Engineer: The target is a YokE-like PH domain-containing protein from Cerasibacillus.

Target sequence: MKLLAVQPYIKVQRKITTIKQTKENDQREMRLYDDRVLTKYHEFLIEDVFDMSYRNIGEYGGLLYLHTVKGVYSYQVTSTPQDFIDTFKKTFKKKR

Starting nanobody, numbered sequentially: QVQLQESGGGLVQAGGSLRLSCAASGNLFGLITMGWYRQAPGKERELVAGITSSGSTYYADSVKGRFTISRDNAKNTVYLQMNSLKPEDTAVYYCAVYLDPSRSRYEPEAYWGQGTQVTVSS

The two are predicted to dock like this:
Amino acid sequence: MKLLAVQPYIKVQRKITTIKQTKENDQREMRLYDDRVLTKYHEFLIEDVFDMSYRNIGEYGGLLYLHTVKGVYSYQVTSTPQDFIDTFKKTFKKKR
Amino acid sequence: QVQLQESGGGLVQAGGSLRLSCAASGNLFGLITMGWYRQAPGKERELVAGITSSGSTYYADSVKGRFTISRDNAKNTVYLQMNSLKPEDTAVYYCAVYLDPSRSRYEPEAYWGQGTQVTVSS
């Protein structure tokens, strides 16, 4: 599988580990491969991802949505994910 | 709170057409997508088509080229034009709306209609 694009994202999680941090705002990455999208906790086959969209919610960020066979998943992003979305659409989604 | 009113289902012969409508009422702040799912007897509910708040459309492979989703923003209504219907399209069709009114949610809220039966006879 070939890596095509990377999108950093933030996810607030409750962690019960040896490191008790109330916020774990580390470098999670959404990785777009030629056959799948990988996140820390999910793997989506490309055929199961129908679209990606972005909502700017202001105050330094927005939400990246994956539209999948299982529903819509959201990921908080601090930078506009336009290059990531464009790469996905150019690679896997033709006009109409 | 969001309410969805579906219409347009029914019985049709194979090769025929139907047009489904889904009128959304209530507060659509945070709208991600509106769309249609279907559930046939003995199968799991599956996505048919969706249209995002920006107007981009997406379709399941099984309906591409035959079904068209569209939206009338003035009426907050989504339509599914179903052409070249096949018996395997027989299912209950559900309108769905995904919202994320909160900026901190990880799972958008989904709202569902009652469903409308589509039956395609051979």
């Amino acid at each position: 599988m070939k890596l095509l694009a990377v999108q950093p994202y933030i996810k607030v999680q409750r962690k019960i580990t040896t490191i008790k941090q109330t916020k774990e705002n580390d470098q999670r990455e959404m990785r777009l491969y030629d056959d799948r999208v990988l996140t820390k906790y999910h793997e989506f086959l490309i055929e199961d991802v129908f679209d990606m969209s972005y909502r700017n919610i202001g105050e330094y960020g927005g939400l990246l949505y994956l539209h999948t066979v299982k529903g819509v998943y959201s990921y908080q992003v601090t930078s506009t994910p336009q290059d990531f979305i464009d790469t996905f659409k150019k690679t896997f989604k033709k006009k109409r | 709170q969001v309410q969805l009113q579906e219409s347009g289902g029914g019985l049709v012969q194979a090769g025929g057409s139907l047009r489904l409508s889904c009128a959304a009422s209530g507060n659509l702040f945070g709208l991600i997508t509106m769309g249609w799912y279907r559930q046939a007897p003995g199968k799991e509910r599956e996505l048919v088509a969706g249209i995002t708040s920006s107007g981009s459309t997406y379709y399941a492979d099984s309906v591409k080229g035959r079904f068209t989703i569209s939206r009338d923003n003035a009426k907050n209504t989504v339509y599914l034009q179903m052409n070249s219907l096949k018996p395997e399209d027989t299912a209950v069709y559900y309108c769905a709306v995904y919202l994320d009114p909160s900026r901190s949610r990880y799972e958008p809220e989904a709202y569902w209609g009652q469903g409308t039966q589509v039956t395609v006879s051979s």

Analyst: All structures and binding outcomes here come from computational predictions, not measurements.

Engineer: What does T52R+Y98A do to the nanobody?

Analyst: It is predicted to be strongly deleterious, with no reliable binding mode. CDR3 Tyr98 originally rests against target Gly71 and Val72, a surface alanine probably cannot cover. Arginine also adds bulk in CDR2, where Thr52 only grazes target Asp51 and His67.

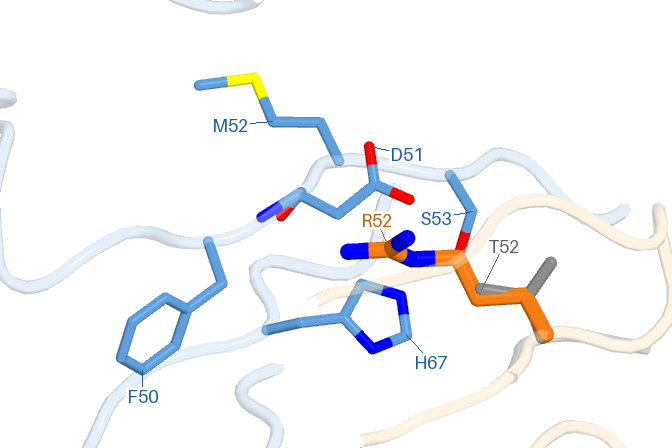
T52R overlaid on the earlier pose near target Asp51 and His67, with old side chains gray, new ones orange and target residues blue. Dashes in these pictures mark polar contacts in a single prediction; some don't hold up in repeat predictions, and the text doesn't count them.

Engineer: And G30F+T33E, in CDR1?

Analyst: That scores far below the running best, still the starting design, and its placement is uncertain. Binder Gly30 lies at the edge of target Arg55, and Thr33 leans on target His67. A large ring or a partly buried charge may fit poorly there.

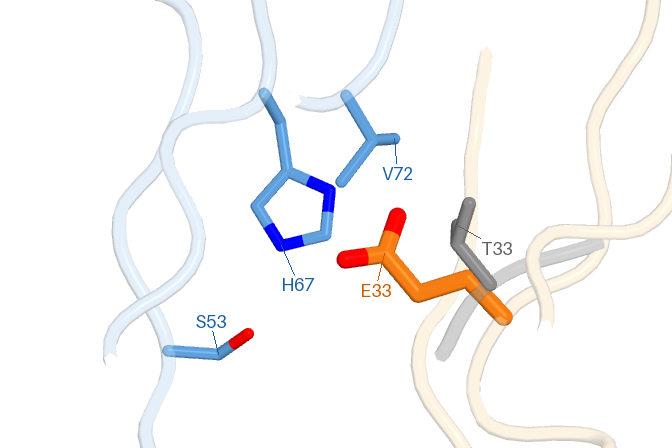
T33E overlaid on the earlier pose beside target Ser53, His67 and Val72.

Engineer: How does R105Q+Y106F fare in CDR3?

Analyst: It is predicted to be neutral and is not kept. Neither residue at binder position 105 holds a steady contact. Phe106 touches target Val12, replacing Tyr106's contact with Lys11 and backbone hydrogen bond to Ser74. Binder Asp100 gains a salt bridge to target Arg55, possibly compensating.

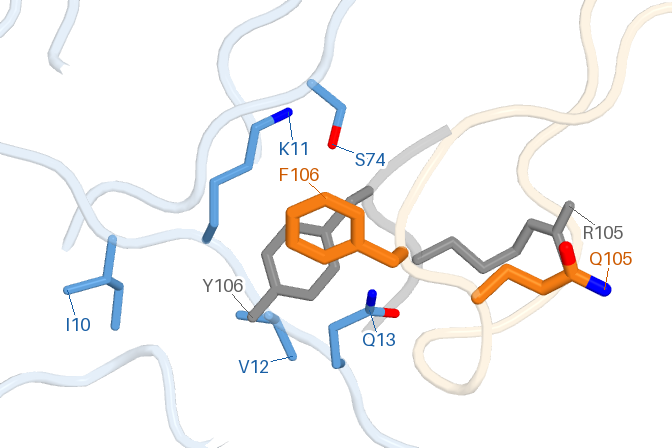
R105Q+Y106F near target Lys11, Val12 and Ser74.

Engineer: What about S56A+Y58R, in CDR2?

Analyst: Predicted affinity decreases, and no dependable complex emerges. Binder Ser56 is marginal, but Tyr58 lies against target Phe50, Asp51 and His67, hydrogen-bonding to the histidine. Flexible, charged arginine is probably a poor substitute for that ring.

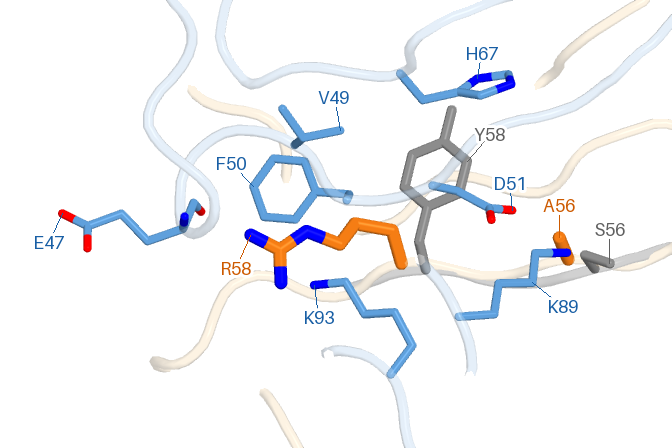
S56A+Y58R overlaid on the earlier pose near target Phe50, Asp51 and His67.

Engineer: Where does G30P+D100H land?

Analyst: It scores level with the running best, which stays. Binder Pro30 reaches target Arg55. CDR3 His100 touches Arg55 too and keeps the hydrogen bond to target Tyr65, but loses Asp100's backbone bond to Arg55. The pose shifts, gaining contact with target Val69 while binder Tyr58 loses its bond to His67, an apparently even trade.

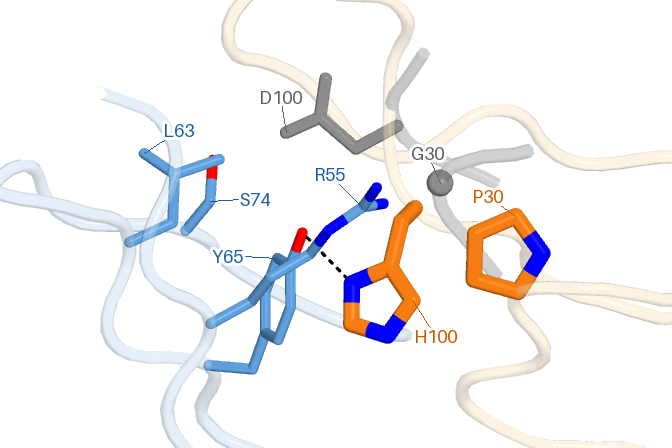
G30P+D100H beside target Arg55 and Tyr65.

Engineer: The next step is G30Y+I32Y+Y59W.

Analyst: It underperforms in silico and cannot be placed with confidence. CDR1 Ile32 nestles against target Tyr65 and Val72, where tyrosine may be too large. Binder Gly30 and Tyr59 only skim target Arg55 and Phe50, respectively, though enlarging them could also interfere.

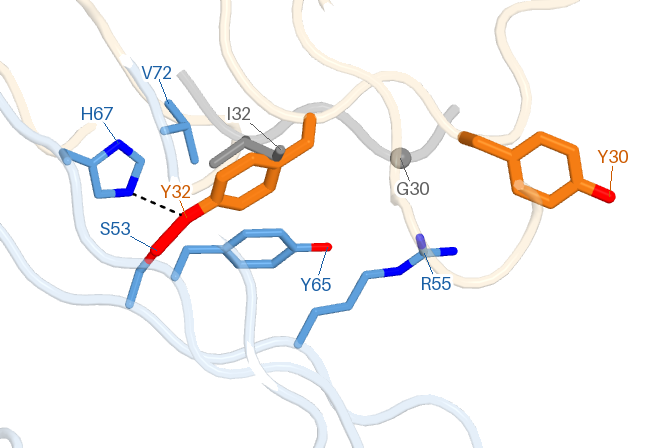
G30Y and I32Y near target Arg55, Tyr65 and Val72.

Engineer: What happens with T52I+Y58G+P108Y?

Analyst: Predicted affinity decreases sharply, leaving no trustworthy pose. Glycine removes the binder ring that covers target Phe50 and His67, and isoleucine removes a hydroxyl near target Asp51. Tyrosine replaces CDR3 Pro108, which touches target Val72 and Ser74. Their separate effects are unknown.

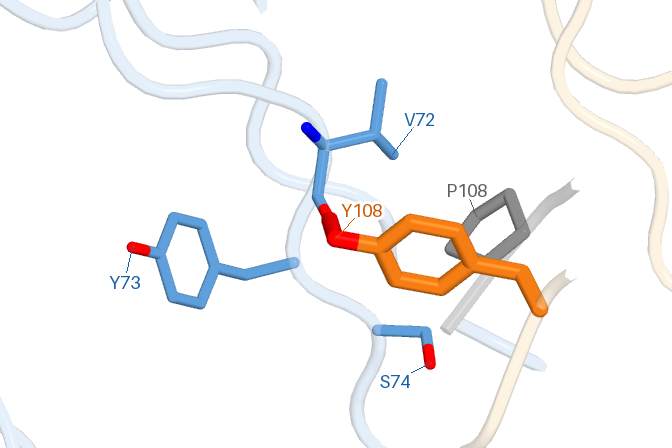
P108Y beside target Val72, Tyr73 and Ser74.

Engineer: And I32F+T52N?

Analyst: The pair is far inferior by the score, with the complex unresolved. Phenylalanine keeps binder position 32 hydrophobic, but the space by target Tyr65 and Val72 may suit branched isoleucine better. Asn52 could equally disturb the approach to target Asp51.

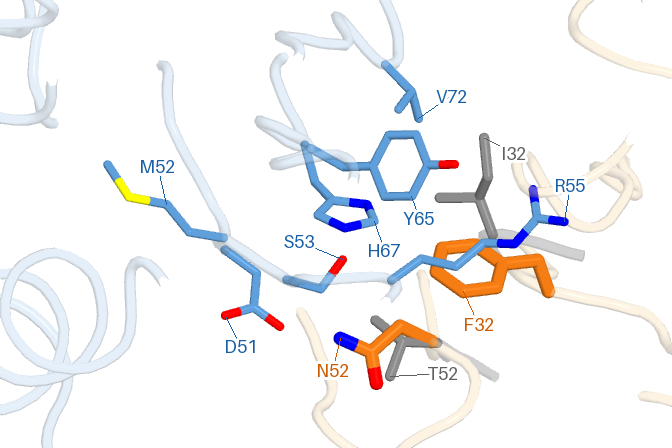
I32F+T52N overlaid on the earlier pose near target Asp51, Tyr65 and Val72.

Engineer: How about G30Y+Y58L+S102T?

Analyst: It scores below the running best and has no convincing pose. Leucine offers neither binder Tyr58's flat face for target Phe50 nor its hydrogen bond to His67. CDR3 Ser102 has no stable contact to lose, but the added bulk of binder Tyr30 remains a suspect.

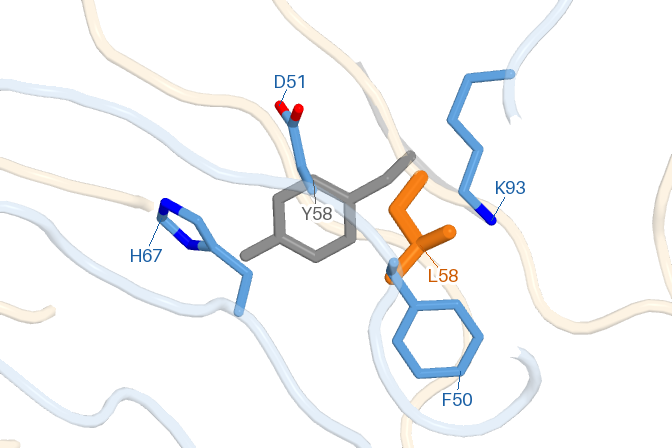
Y58L overlaid on the earlier pose by target Phe50, Asp51 and His67.

Engineer: What does Y58F+Y106R give?

Analyst: It is predicted to be deleterious, and the binding mode is again unclear. Binder Phe58 retains the ring but lacks the hydroxyl that could bond to target His67. Arg106 puts positive charge where the tyrosine touches target Lys11, so repulsion is another possibility.

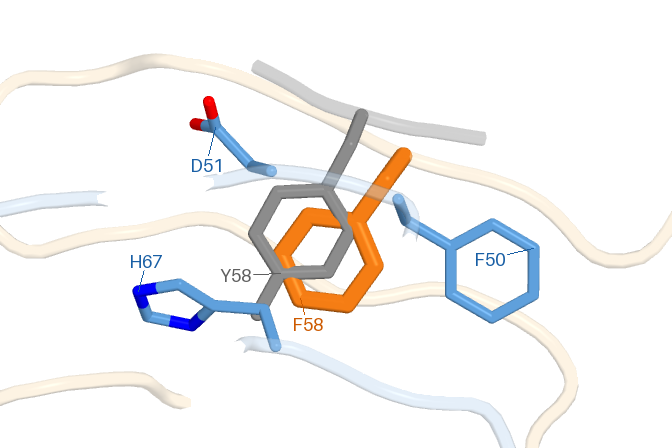
Y58F near target Phe50, Asp51 and His67.

Engineer: Now S102E+E107D, both in CDR3?

Analyst: This outperforms the starting design in silico and becomes the running best. Binder Glu107 only brushes target Ser74, whereas Asp107 forms a salt bridge with Lys11, touches Tyr73 and hydrogen-bonds to the Ser74 backbone. The shorter acid seems better positioned, although Glu102, without steady contacts, may contribute. Binder Thr33 and Thr52 also gain hydrogen bonds to target His67 and Asp51, respectively.

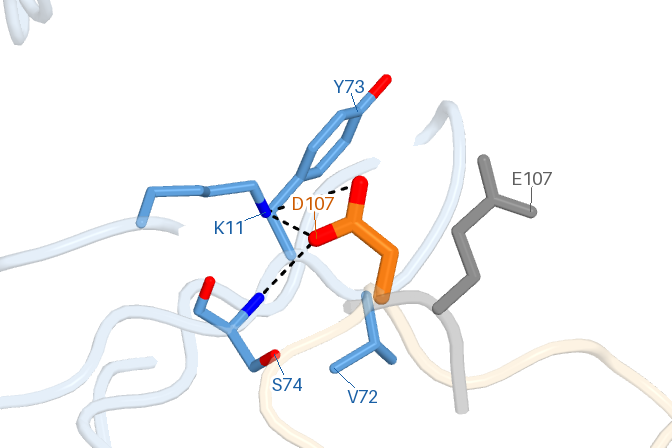
E107D with target Lys11, Tyr73 and Ser74.

Engineer: On that background, what about T57E+Y58F+P108F?

Analyst: It scores far below the running best, without a credible pose. Binder Tyr58 now rests on target Phe50 and Val69, and Pro108 on Tyr65 and Val72. Both replacements remain hydrophobic, while Glu57 adds charge near target Phe50. The contacts don't single out a cause.

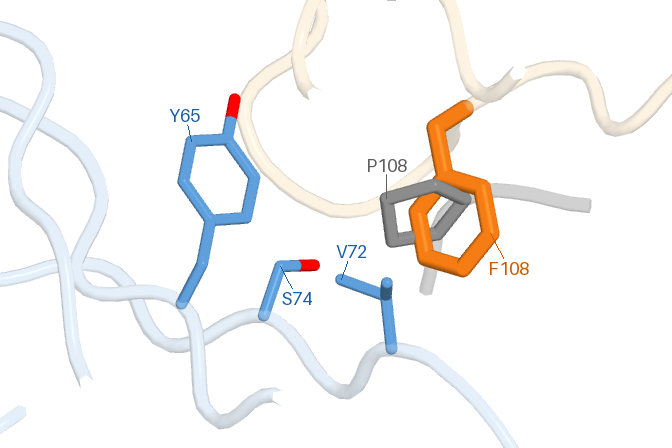
P108F near target Tyr65, Val72 and Ser74.

Engineer: And T52S+S56Y+D100E?

Analyst: Predicted affinity increases greatly, so all three carry forward. Binder Ser52 preserves the hydrogen bond to target Asp51. Tyr56 gives up serine's bond to Asp51 but spreads across that residue, Lys89, Lys93, Lys94 and Lys95; lysine's long hydrocarbon stem suits an aromatic ring. Glu100 trades Asp100's hydrogen bonds for a salt bridge with target Arg55, plausibly through longer reach. The credit cannot be divided.

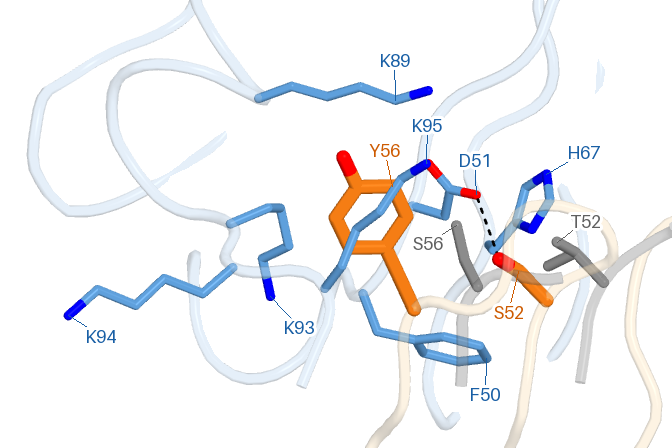
T52S and S56Y near target Asp51, Lys89, Lys93, Lys94 and Lys95.

Engineer: What comes of T33S+Y98W+P108Y?

Analyst: The combination is predicted to be severely deleterious, and its pose is unreliable. Binder Thr33 loses a methyl group where it now meets target Phe50, while positions 98 and 108 both grow beside target Val72. This step alone cannot say which matters.

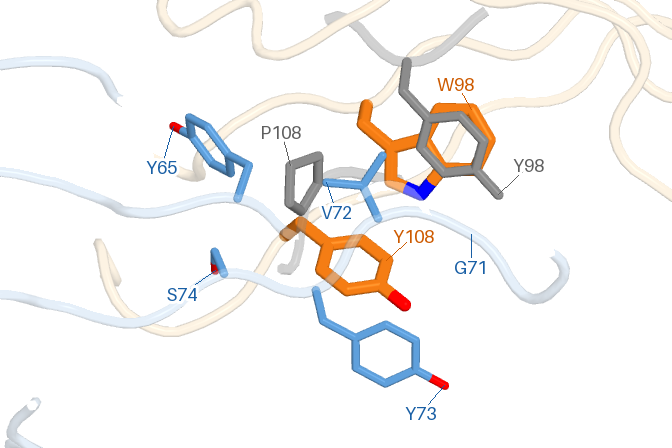
Y98W and P108Y around target Tyr65, Gly71 and Val72.

Engineer: And just T33S+P108Y?

Analyst: It is inferior to the running best by the score, though less drastically. Binder Ser33 still meets target Phe50, and Tyr108 hydrogen-bonds to the target's Val72 backbone. However, binder Arg105 and Tyr106 leave target Val12, and Arg105 loses its backbone bond to Ser74. Here a new hydrogen bond is not enough.

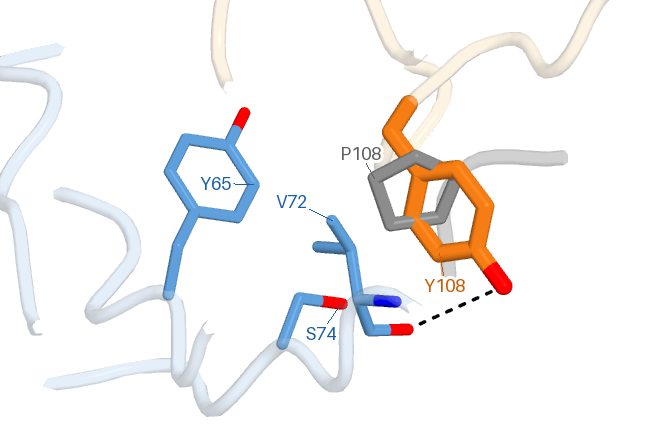
P108Y beside target Tyr65, Val72 and Ser74.

Engineer: How does Y56L+T57P do in CDR2?

Analyst: Predicted affinity decreases steeply. Binder Leu56 reaches only target Asp51 and Lys93, abandoning the other lysines, and Pro57 makes no lasting contact. The pose moves, and binder Ile32 loses target Val72. The smaller side chain may matter, as may proline's constraint on the backbone.

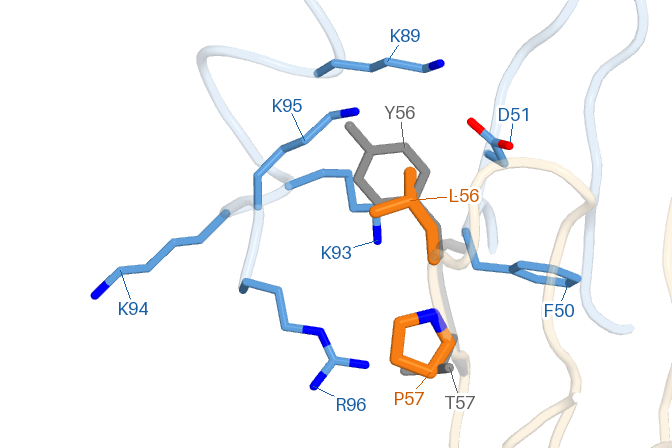
Y56L+T57P near target Asp51, Lys89, Lys93 and Lys95.

Engineer: What about T33S+Y106Q+P108Y?

Analyst: It underperforms badly in silico. Binder Gln106 loses the tyrosine's contacts with target Val12, Arg14 and Ser74. Ser33 slips off target Phe50, and Asp107's salt bridge to target Lys11 disappears, although Tyr108 bonds to Val72. The drop exceeds that of T33S+P108Y, suggesting that glutamine at 106 adds a cost.

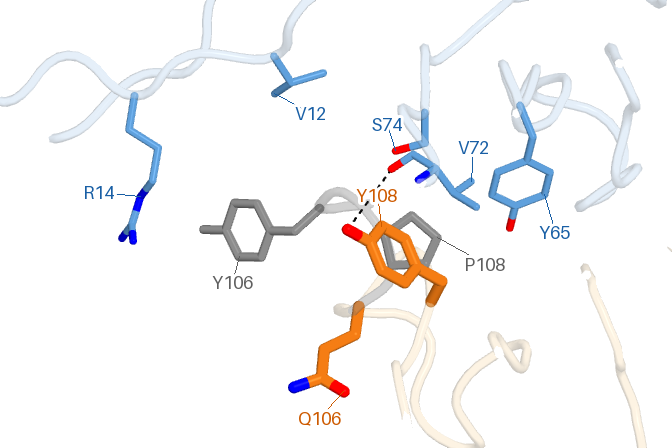
Y106Q and P108Y near target Val12, Arg14, Val72 and Ser74.

Engineer: And Y98W+P108Y?

Analyst: This is predicted to be beneficial and becomes the running best. Binder Trp98 keeps the contact with target Gly71 and Val72. Tyr108 covers Tyr65, Val72 and Ser74 and hydrogen-bonds to the Val72 backbone, which proline's side chain cannot do. Binder Ile32 gains a backbone bond to target His67, and framework Tyr37 bonds to the Val69 backbone, while CDR3 releases target Val12.

Only T33S separates this from T33S+Y98W+P108Y, so that mutation accounts for the large drop in this setting. Threonine's methyl probably helps seat the binder against target Phe50 and His67.

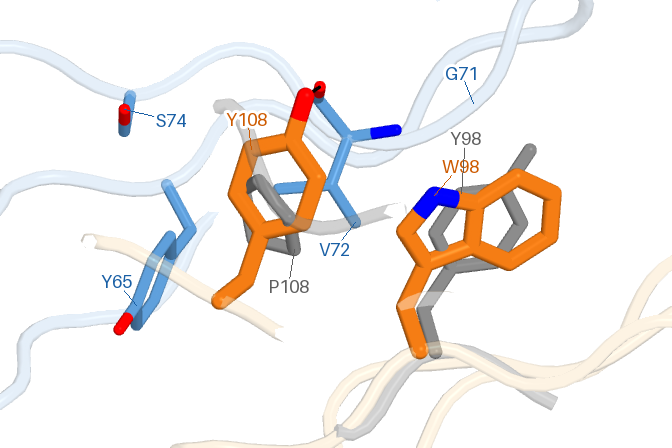
Y98W+P108Y against target Tyr65, Gly71, Val72 and Ser74.

Engineer: From there, what does S52R+Y56I+Y108W do?

Analyst: It scores far below the running best, with no well-defined complex. Arginine may crowd the spot where binder Ser52 bonds to target Asp51. Isoleucine lacks Tyr56's broad face for target Lys89 and Lys93, and tryptophan lacks the Tyr108 hydroxyl that probably bonds to target Val72.

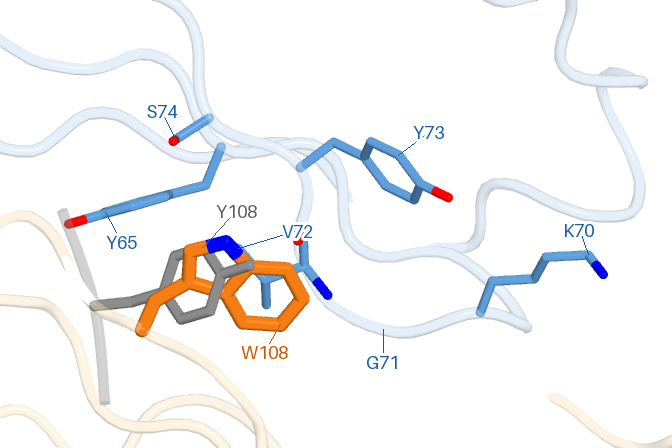
Y108W overlaid on the earlier pose near target Tyr65, Val72 and Ser74.

Engineer: Which design is best overall?

Analyst: The one carrying T52S+S56Y+Y98W+D100E+S102E+E107D+P108Y. It scores far above the start, with a confidently predicted interface.

Final sequence: QVQLQESGGGLVQAGGSLRLSCAASGNLFGLITMGWYRQAPGKERELVAGISSSGYTYYADSVKGRFTISRDNAKNTVYLQMNSLKPEDTAVYYCAVWLEPERSRYDYEAYWGQGTQVTVSS

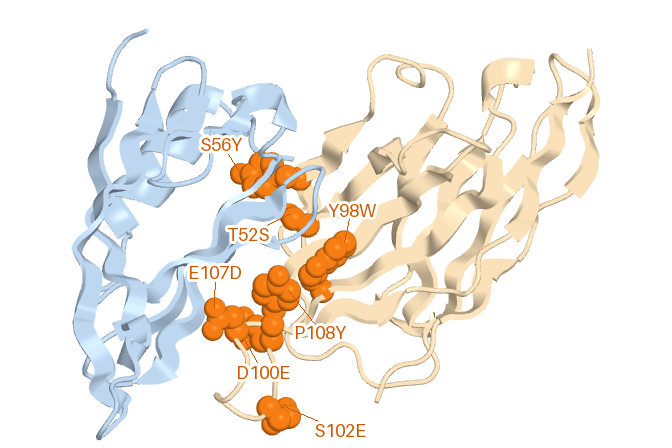
The final complex, with the target pale blue, the binder pale orange and the side chains that differ from the start as orange spheres.

Engineer: So what does this target want from a binder?

Analyst: The predictions favor covering the strand residues Phe50, Tyr65, His67 and Val72 with closely fitting side chains: branched binder Ile32 and Thr33, and aromatic Tyr58, Trp98 and Tyr108. Around target Asp51, they favor small hydroxyl donors, binder Ser52 and Ser54, with Tyr56 extending toward target Lys89 and Lys93. In CDR3, they favor Glu100 pairing with target Arg55 and a short acid, Asp107, hydrogen-bonding to target Tyr65 and Ser74. Binder Tyr37 and Tyr108 add bonds to the target backbone between Val69 and Val72.

They disfavor serine at binder position 33, the best-isolated lesson. Variants with an aromatic at 32, a residue larger than threonine at 52, an aliphatic replacement for Tyr56, any tested replacement of Tyr58, or arginine or glutamine at 106 also score lower. Those mutations always come with others, so they are best treated as combinations to avoid.